The target is 7,8-dihydroneopterin aldolase from Actinomycetota: MAVTQPSNSDCIQLRGLRVVCVVGVLPEERERAQPLELDIDIYSDLSAAGDSDDLQDTVDYGSVAQTIEEICLEAKVQLLERLAQLVAERLLELDGVSTVEVTVKKIRPPVPSDLNFSAVRVTRHRQRT

The starting antibody Fv, with its heavy chain (HC) and light chain (LC) each numbered sequentially: VH: QVHLVQSGAEVKKPGASVKVSCKASGYDFDDYAVHWVRQAPGQRLEWMGWIIPGFNFARYSQKFQDRVTITRDTSASTAYMELSSLRSEDTAVYYCALEDIYSLSYAFEIWGQGTMVTVSS VL: DIVMTQSPDSLAVSLGERATINCKSSQNLLFSGRQKNLLAWYQQKPGQPPKLLFYWASTRASGVPDRFSGSGSGTDFTLTISSLQAEDVAVYYCHQDLTYPSTFGGGTKVEIK

All structures and binding effects here are model predictions, so experiments could show something different.

Variant 1 swaps LC phenylalanine 31 to histidine, LC arginine 34 to histidine and LC tyrosine 100 to leucine. Checked in silico, it looks like an upgrade on the start and becomes the incumbent, the design that further swaps build on. In CDR-L1, His31 still rests against target Glu28, while His34 keeps the hydrogen bond to the target's Pro109 backbone and drops the one to Val111. LC Gln35 gains contact with target Pro112. In CDR-L3, Leu100 lies against target Arg32 without tyrosine's hydrogen bond. Smaller side chains may fit better here, though no single swap can take the credit.

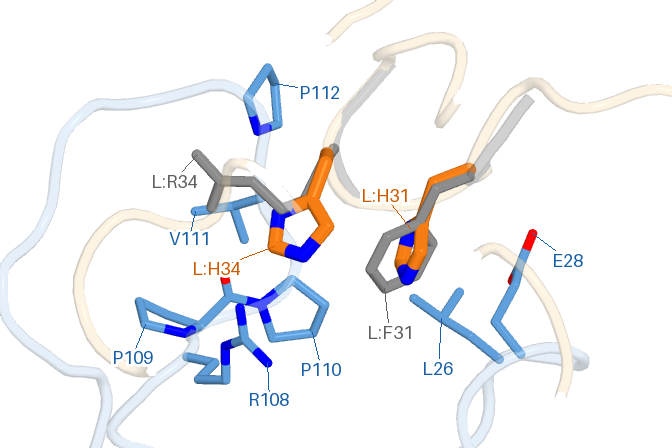
LC arginine 34 to histidine and phenylalanine 31 to histidine near target Glu28 and Pro110, with old side chains gray, new ones orange and target residues blue. Throughout, dashed lines are the polar contacts of just the one model drawn; the text follows the consensus of the predictions, so the two can differ.

Variant 2 swaps LC serine 32 to isoleucine and LC glycine 33 to valine. The complex is predicted to form far less readily, so the incumbent stays. Ser32 hydrogen bonds to target Glu28 through both backbone and side chain, and Gly33 grazes target Leu26 and Pro110 to Pro112. The variant has no reliable pose, so I can only infer that losing the hydroxyl or crowding this loop hurts.

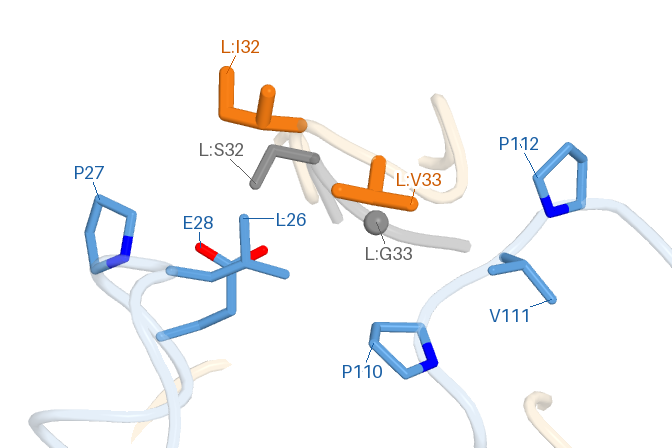
LC glycine 33 to valine and serine 32 to isoleucine near target Leu26, Glu28 and Pro110.

For variant 3, HC isoleucine 52 to methionine, HC tyrosine 102 to methionine and LC histidine 31 to asparagine, the predicted outcome against the incumbent is a large loss. The swaps remove two contacting rings, HC Tyr102 on target Ile107 and LC His31 on target Glu28, whereas HC Ile52 only brushes target Val20. The model cannot place this variant confidently, which leaves the cause open.

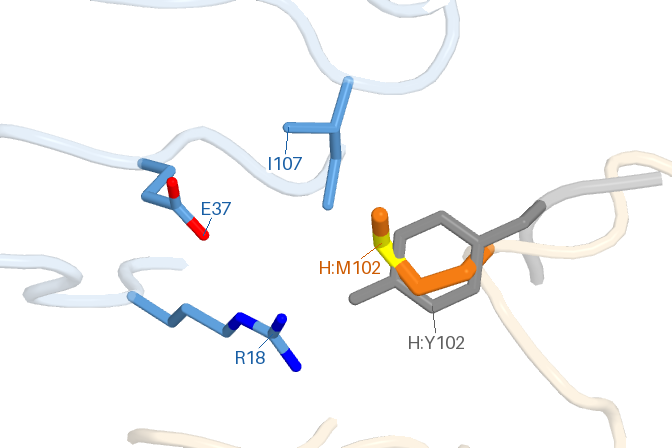
HC tyrosine 102 to methionine near target Arg18, Glu37 and Ile107.

Variant 4 combines HC alanine 58 to isoleucine, LC histidine 34 to tyrosine and LC glutamine 35 to lysine. Per the model, this probably lowers affinity. LC Tyr34 lies on target Pro109 and Pro110, with its hydrogen bond moved to the Arg108 backbone, and HC Ser103 also gains a bond to that arginine. However, LC Lys35 gives up the contact with target Pro112, which may be part of the cost. HC position 58 has no lasting contact either way.

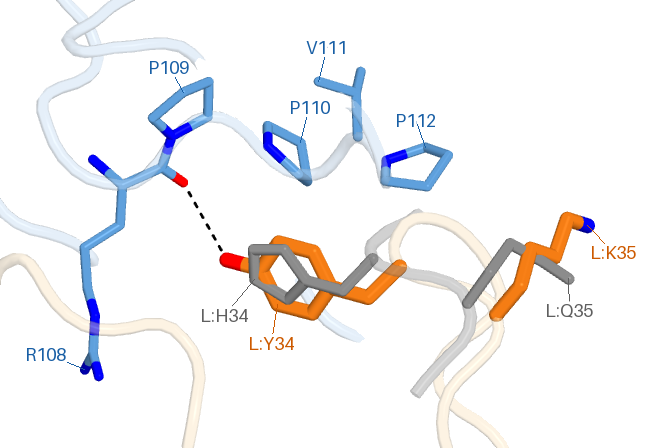
LC histidine 34 to tyrosine and glutamine 35 to lysine along target Arg108 to Pro112.

Variant 5 is HC aspartate 30 to threonine with LC aspartate 97 to asparagine. In silico it looks like a wash, and the incumbent stays. HC position 30 only skims target Arg18 in both forms. LC Asn97 keeps the backbone hydrogen bond to target Arg32 and replaces the salt bridge with a neutral hydrogen bond, suggesting that a polar partner is enough there.

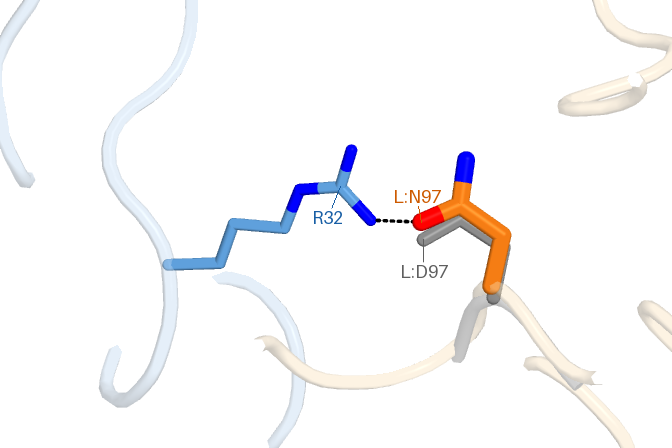
LC aspartate 97 to asparagine beside target Arg32.

Variant 6 swaps HC isoleucine 52 to methionine and HC phenylalanine 55 to asparagine, both in CDR-H2. With these, the complex is expected to form more readily, and this is the new incumbent. Flexible Met52 settles onto target Val20 and Pro35, where isoleucine hardly reached Val20. Phe55 had covered a broad, mostly nonpolar patch including those residues. Asn55 instead sits against target Val19 and Glu69 and hydrogen bonds to the Val20 backbone.

Nearby, HC Asp30 and Asp31 engage target Arg18 as HC Gly54 lets go of it, and HC Phe57 reaches target Ala33. My reading is that methionine takes over the hydrophobic job while asparagine satisfies an exposed backbone group on the strand. Met52 was also in variant 3, which points to the accompanying swaps as the difference.

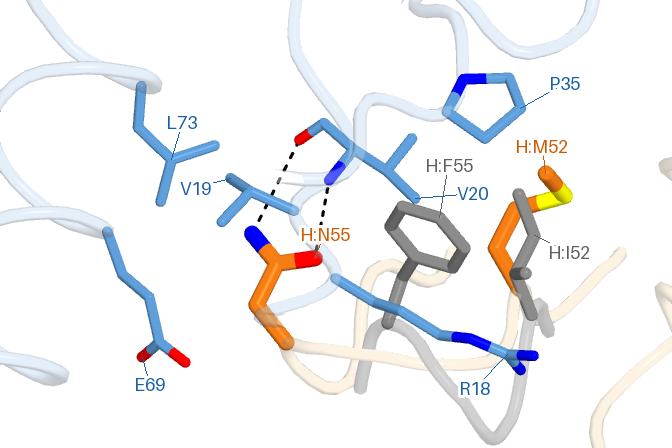
HC phenylalanine 55 to asparagine and isoleucine 52 to methionine near target Val19, Val20, Pro35 and Glu69, with the old binder laid onto the new pose.

Variant 7 brings HC aspartate 100 to tryptophan, LC histidine 31 to tyrosine and LC serine 32 to asparagine. Relative to the incumbent, the computed result is a loss. HC Trp100 keeps the backbone bond to target Arg108, but its ring finds nothing new. LC Asn32 preserves the bonds to target Glu28. LC Tyr31 extends to target Pro110, while LC His34 shifts from there to Val111 and LC Gln35 leaves Pro112. The larger ring may be displacing its loop neighbors.

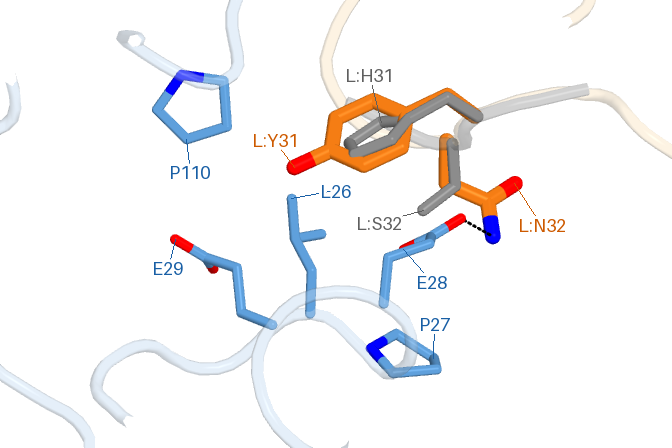
LC serine 32 to asparagine and histidine 31 to tyrosine near target Glu28 and Pro110.

Variant 8 makes the swaps HC tryptophan 50 to glutamine, HC leucine 104 to threonine and LC threonine 99 to lysine. The model says this probably boosts affinity, and it takes over as incumbent. LC Lys99 forms a salt bridge with target Glu31, where threonine had no stable contact. The smaller HC residues mostly give up their packing, position 50 on target Arg32 and position 104 on target Arg108. The new charge pair is a plausible reason, but more polar surroundings for those arginines could also help.

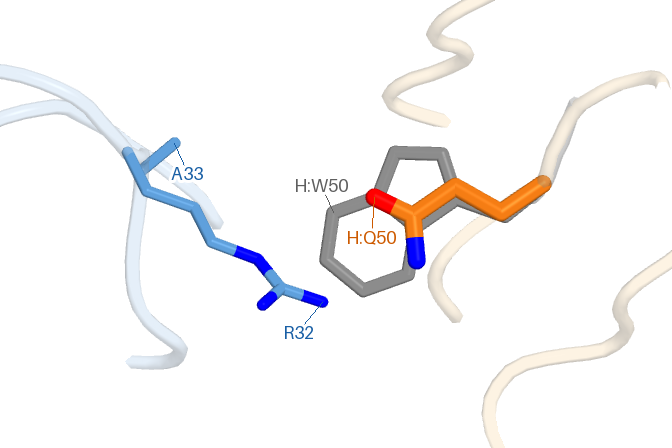
HC tryptophan 50 to glutamine near target Arg32 and Ala33.

Variant 9 tries HC asparagine 55 to arginine, HC isoleucine 101 to arginine and LC leucine 100 to phenylalanine. Checked computationally, it looks like a downgrade. HC Arg55 gains a salt bridge to target Glu69 but loses the Val20 backbone bond. HC Arg101 leaves target Pro35 and puts positive charge near target Arg18, whose salt bridge moves from HC Asp31 to Asp30. LC Phe100 still contacts target Arg32. Repulsion and the lost backbone bond are the likely costs.

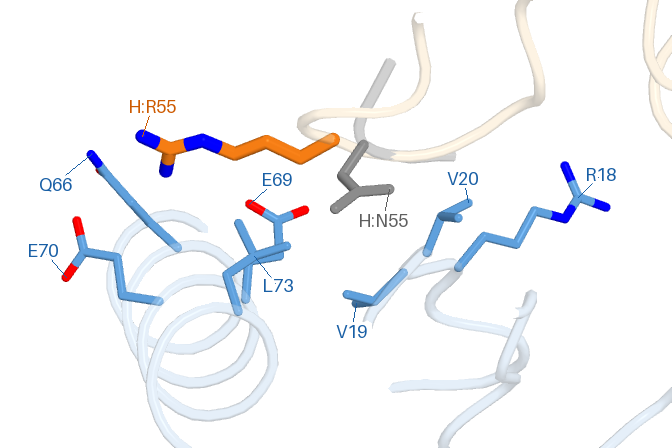
HC asparagine 55 to arginine near target Val19, Val20 and Glu69.

In variant 10, upon swapping HC methionine 52 to histidine, LC aspartate 97 to tyrosine and LC leucine 98 to asparagine, the modelled complex forms less readily. HC His52 holds target Val20 but misses Pro35. LC Tyr97 keeps only the backbone bond to target Arg32, without the side-chain interaction that aspartate and asparagine both supply. LC position 98 stays peripheral, so either of the other swaps seems a likelier cause.

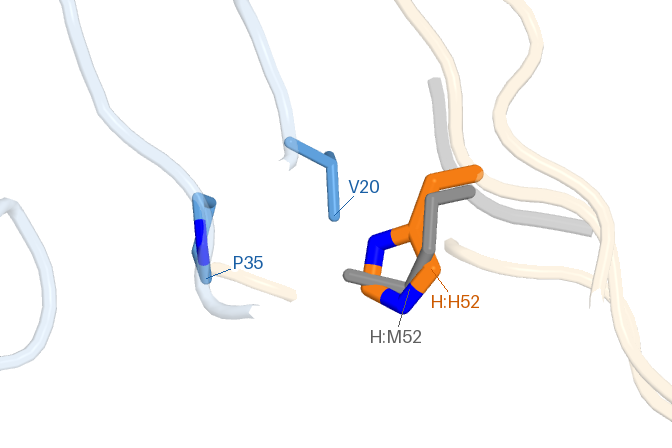
HC methionine 52 to histidine near target Val20 and Pro35.

For variant 11, HC asparagine 55 to tyrosine, LC leucine 30 to asparagine and LC histidine 31 to arginine, the predicted binding outcome is a large loss. HC Tyr55 leaves the target's Val19 and Val20 for Leu73 on a helix. LC Arg31 only grazes target Glu28 despite its opposite charge, and LC Asn30 makes no steady contact. HC Ile101 also comes off target Ile107 and HC Tyr102 rearranges, suggesting that the binder sits differently overall.

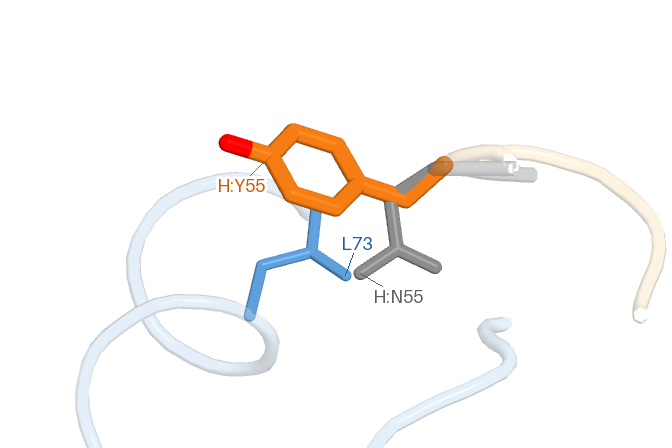
HC asparagine 55 to tyrosine near target Leu73, with the old binder laid onto the new pose.

Variant 12 pairs HC asparagine 55 to phenylalanine with LC histidine 34 to leucine. Per the model, affinity probably falls. HC Phe55 touches target Glu69 but neither bonds to the Val20 backbone nor recovers its original patch. LC Leu34 stays on target Pro110, while LC Gln35 loses Pro112. With HC Met52 still present, this hints that Asn55 contributes in its own right, although the second swap prevents a clean test.

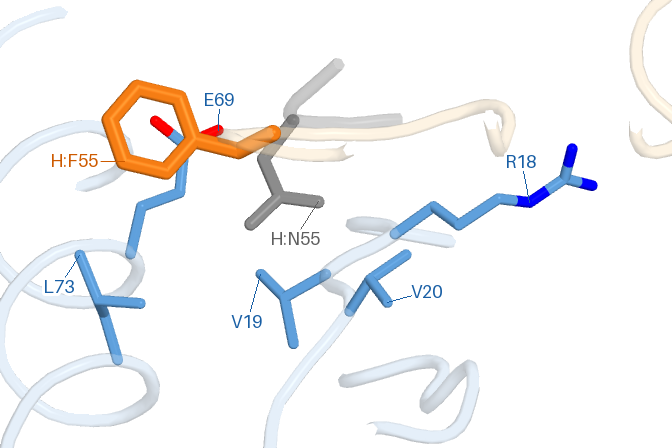
HC asparagine 55 to phenylalanine near target Val19, Val20 and Glu69.

Variant 13 has HC asparagine 55 to tyrosine, LC histidine 31 to phenylalanine and LC histidine 34 to arginine. In silico, it looks like a major downgrade. The restored LC residues both contact target Pro110, and Arg34 bonds to the target's Pro109 backbone. But HC Tyr55 again moves to target Leu73, HC Ile101 again leaves target Ile107, and LC Lys99 loses its salt bridge. The repeated pattern makes tyrosine the main suspect.

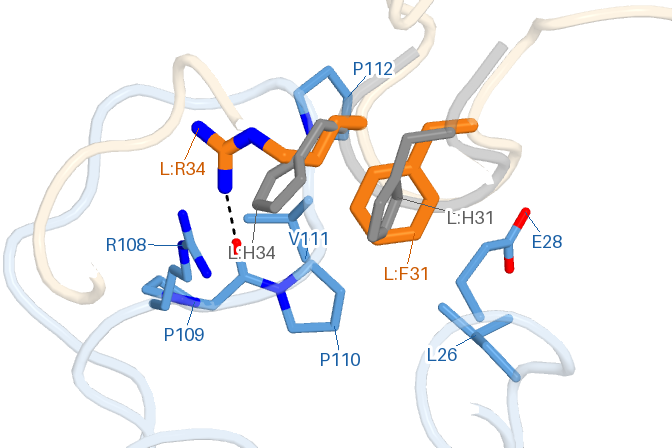
LC histidine 34 to arginine and histidine 31 to phenylalanine near target Glu28, Pro109 and Pro110.

Variant 14 swaps HC methionine 52 to serine, LC serine 32 to isoleucine and LC glycine 33 to alanine. The complex is expected to form much less readily. Short HC Ser52 gives up the packing on target Val20 and Pro35, and HC Asn55 and Phe57 lose strand contacts too. LC Ala33 reaches target Pro110, but LC Ile32 no longer bonds to Glu28. Two separate parts of the interface appear to loosen together.

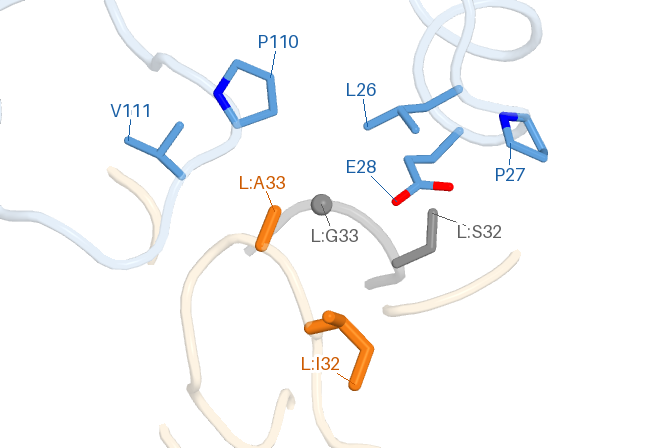
LC glycine 33 to alanine and serine 32 to isoleucine near target Glu28 and Pro110.

Variant 15 is LC histidine 31 to arginine plus LC leucine 100 to tryptophan. Compared with the incumbent, the computed outcome is a large loss. Arg31 keeps the packing on target Glu28 and adds a salt bridge, and Trp100 lies against target Arg32 as leucine did. The contacts do not explain this result.

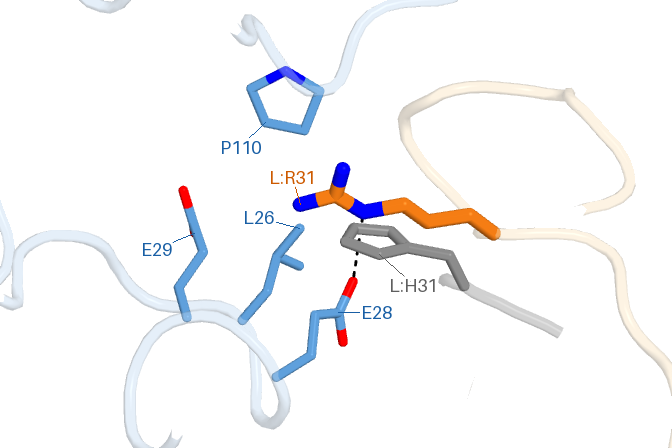
LC histidine 31 to arginine near target Leu26, Glu28 and Pro110.

Variant 16 combines HC methionine 52 to leucine, HC proline 53 to tyrosine and LC serine 32 to phenylalanine. According to the model, this probably lowers affinity. HC Leu52 keeps methionine's contacts, and HC Tyr53 spreads over target Arg18 to Val20 and Pro35, where proline hardly touched. Yet HC Asn55 loses its Val20 backbone bond, and LC Phe32 trades the side-chain bond to target Glu28 for contact with Leu26. Added packing apparently does not repay those hydrogen bonds.

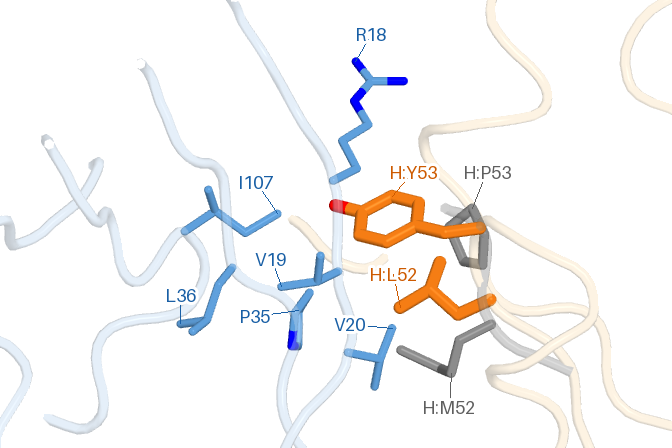
HC proline 53 to tyrosine and methionine 52 to leucine near target Arg18, Val20 and Pro35.

The best design is variant 8, which carries the swaps from variants 1, 6 and 8. It has a confidently modelled interface and is predicted to bind far better than the start: VH: QVHLVQSGAEVKKPGASVKVSCKASGYDFDDYAVHWVRQAPGQRLEWMGQIMPGNNFARYSQKFQDRVTITRDTSASTAYMELSSLRSEDTAVYYCALEDIYSTSYAFEIWGQGTMVTVSS VL: DIVMTQSPDSLAVSLGERATINCKSSQNLLHSGHQKNLLAWYQQKPGQPPKLLFYWASTRASGVPDRFSGSGSGTDFTLTISSLQAEDVAVYYCHQDLKLPSTFGGGTKVEIK

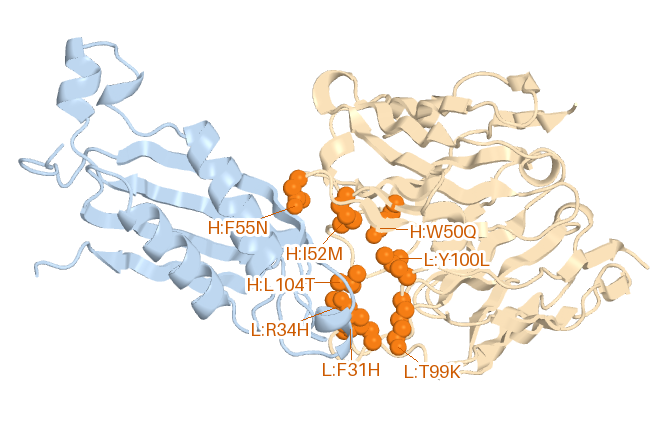
The whole final complex, with the target pale blue, the binder pale orange and side chains that differ from the start as orange spheres.

On the target's Val19, Val20 and Pro35 patch, the predictions favor a flexible hydrophobe at HC 52 and a small backbone-bonding amide at HC 55, supported by HC Phe57. They also favor polar partners for the target's charges: HC Asp31 and Tyr102 for Arg18, HC Glu99 and the CDR-H3 backbone for Arg108, LC Lys99 for Glu31, and aspartate or asparagine at LC 97 for Arg32, with LC Leu100 alongside. Around target Glu28 and the proline-rich loop, the preferred set is LC His31, Ser32, Gly33, His34 and Gln35.

The predictions disfavor aromatics or arginine at HC 55, positive charge near target Arg18, larger residues at LC 31 and hydrophobic bulk at LC 32 and 33. Every variant changes several residues, so these preferences are inferences, but extra packing or a new salt bridge repeatedly fails to help when existing hydrogen bonds are lost along the way.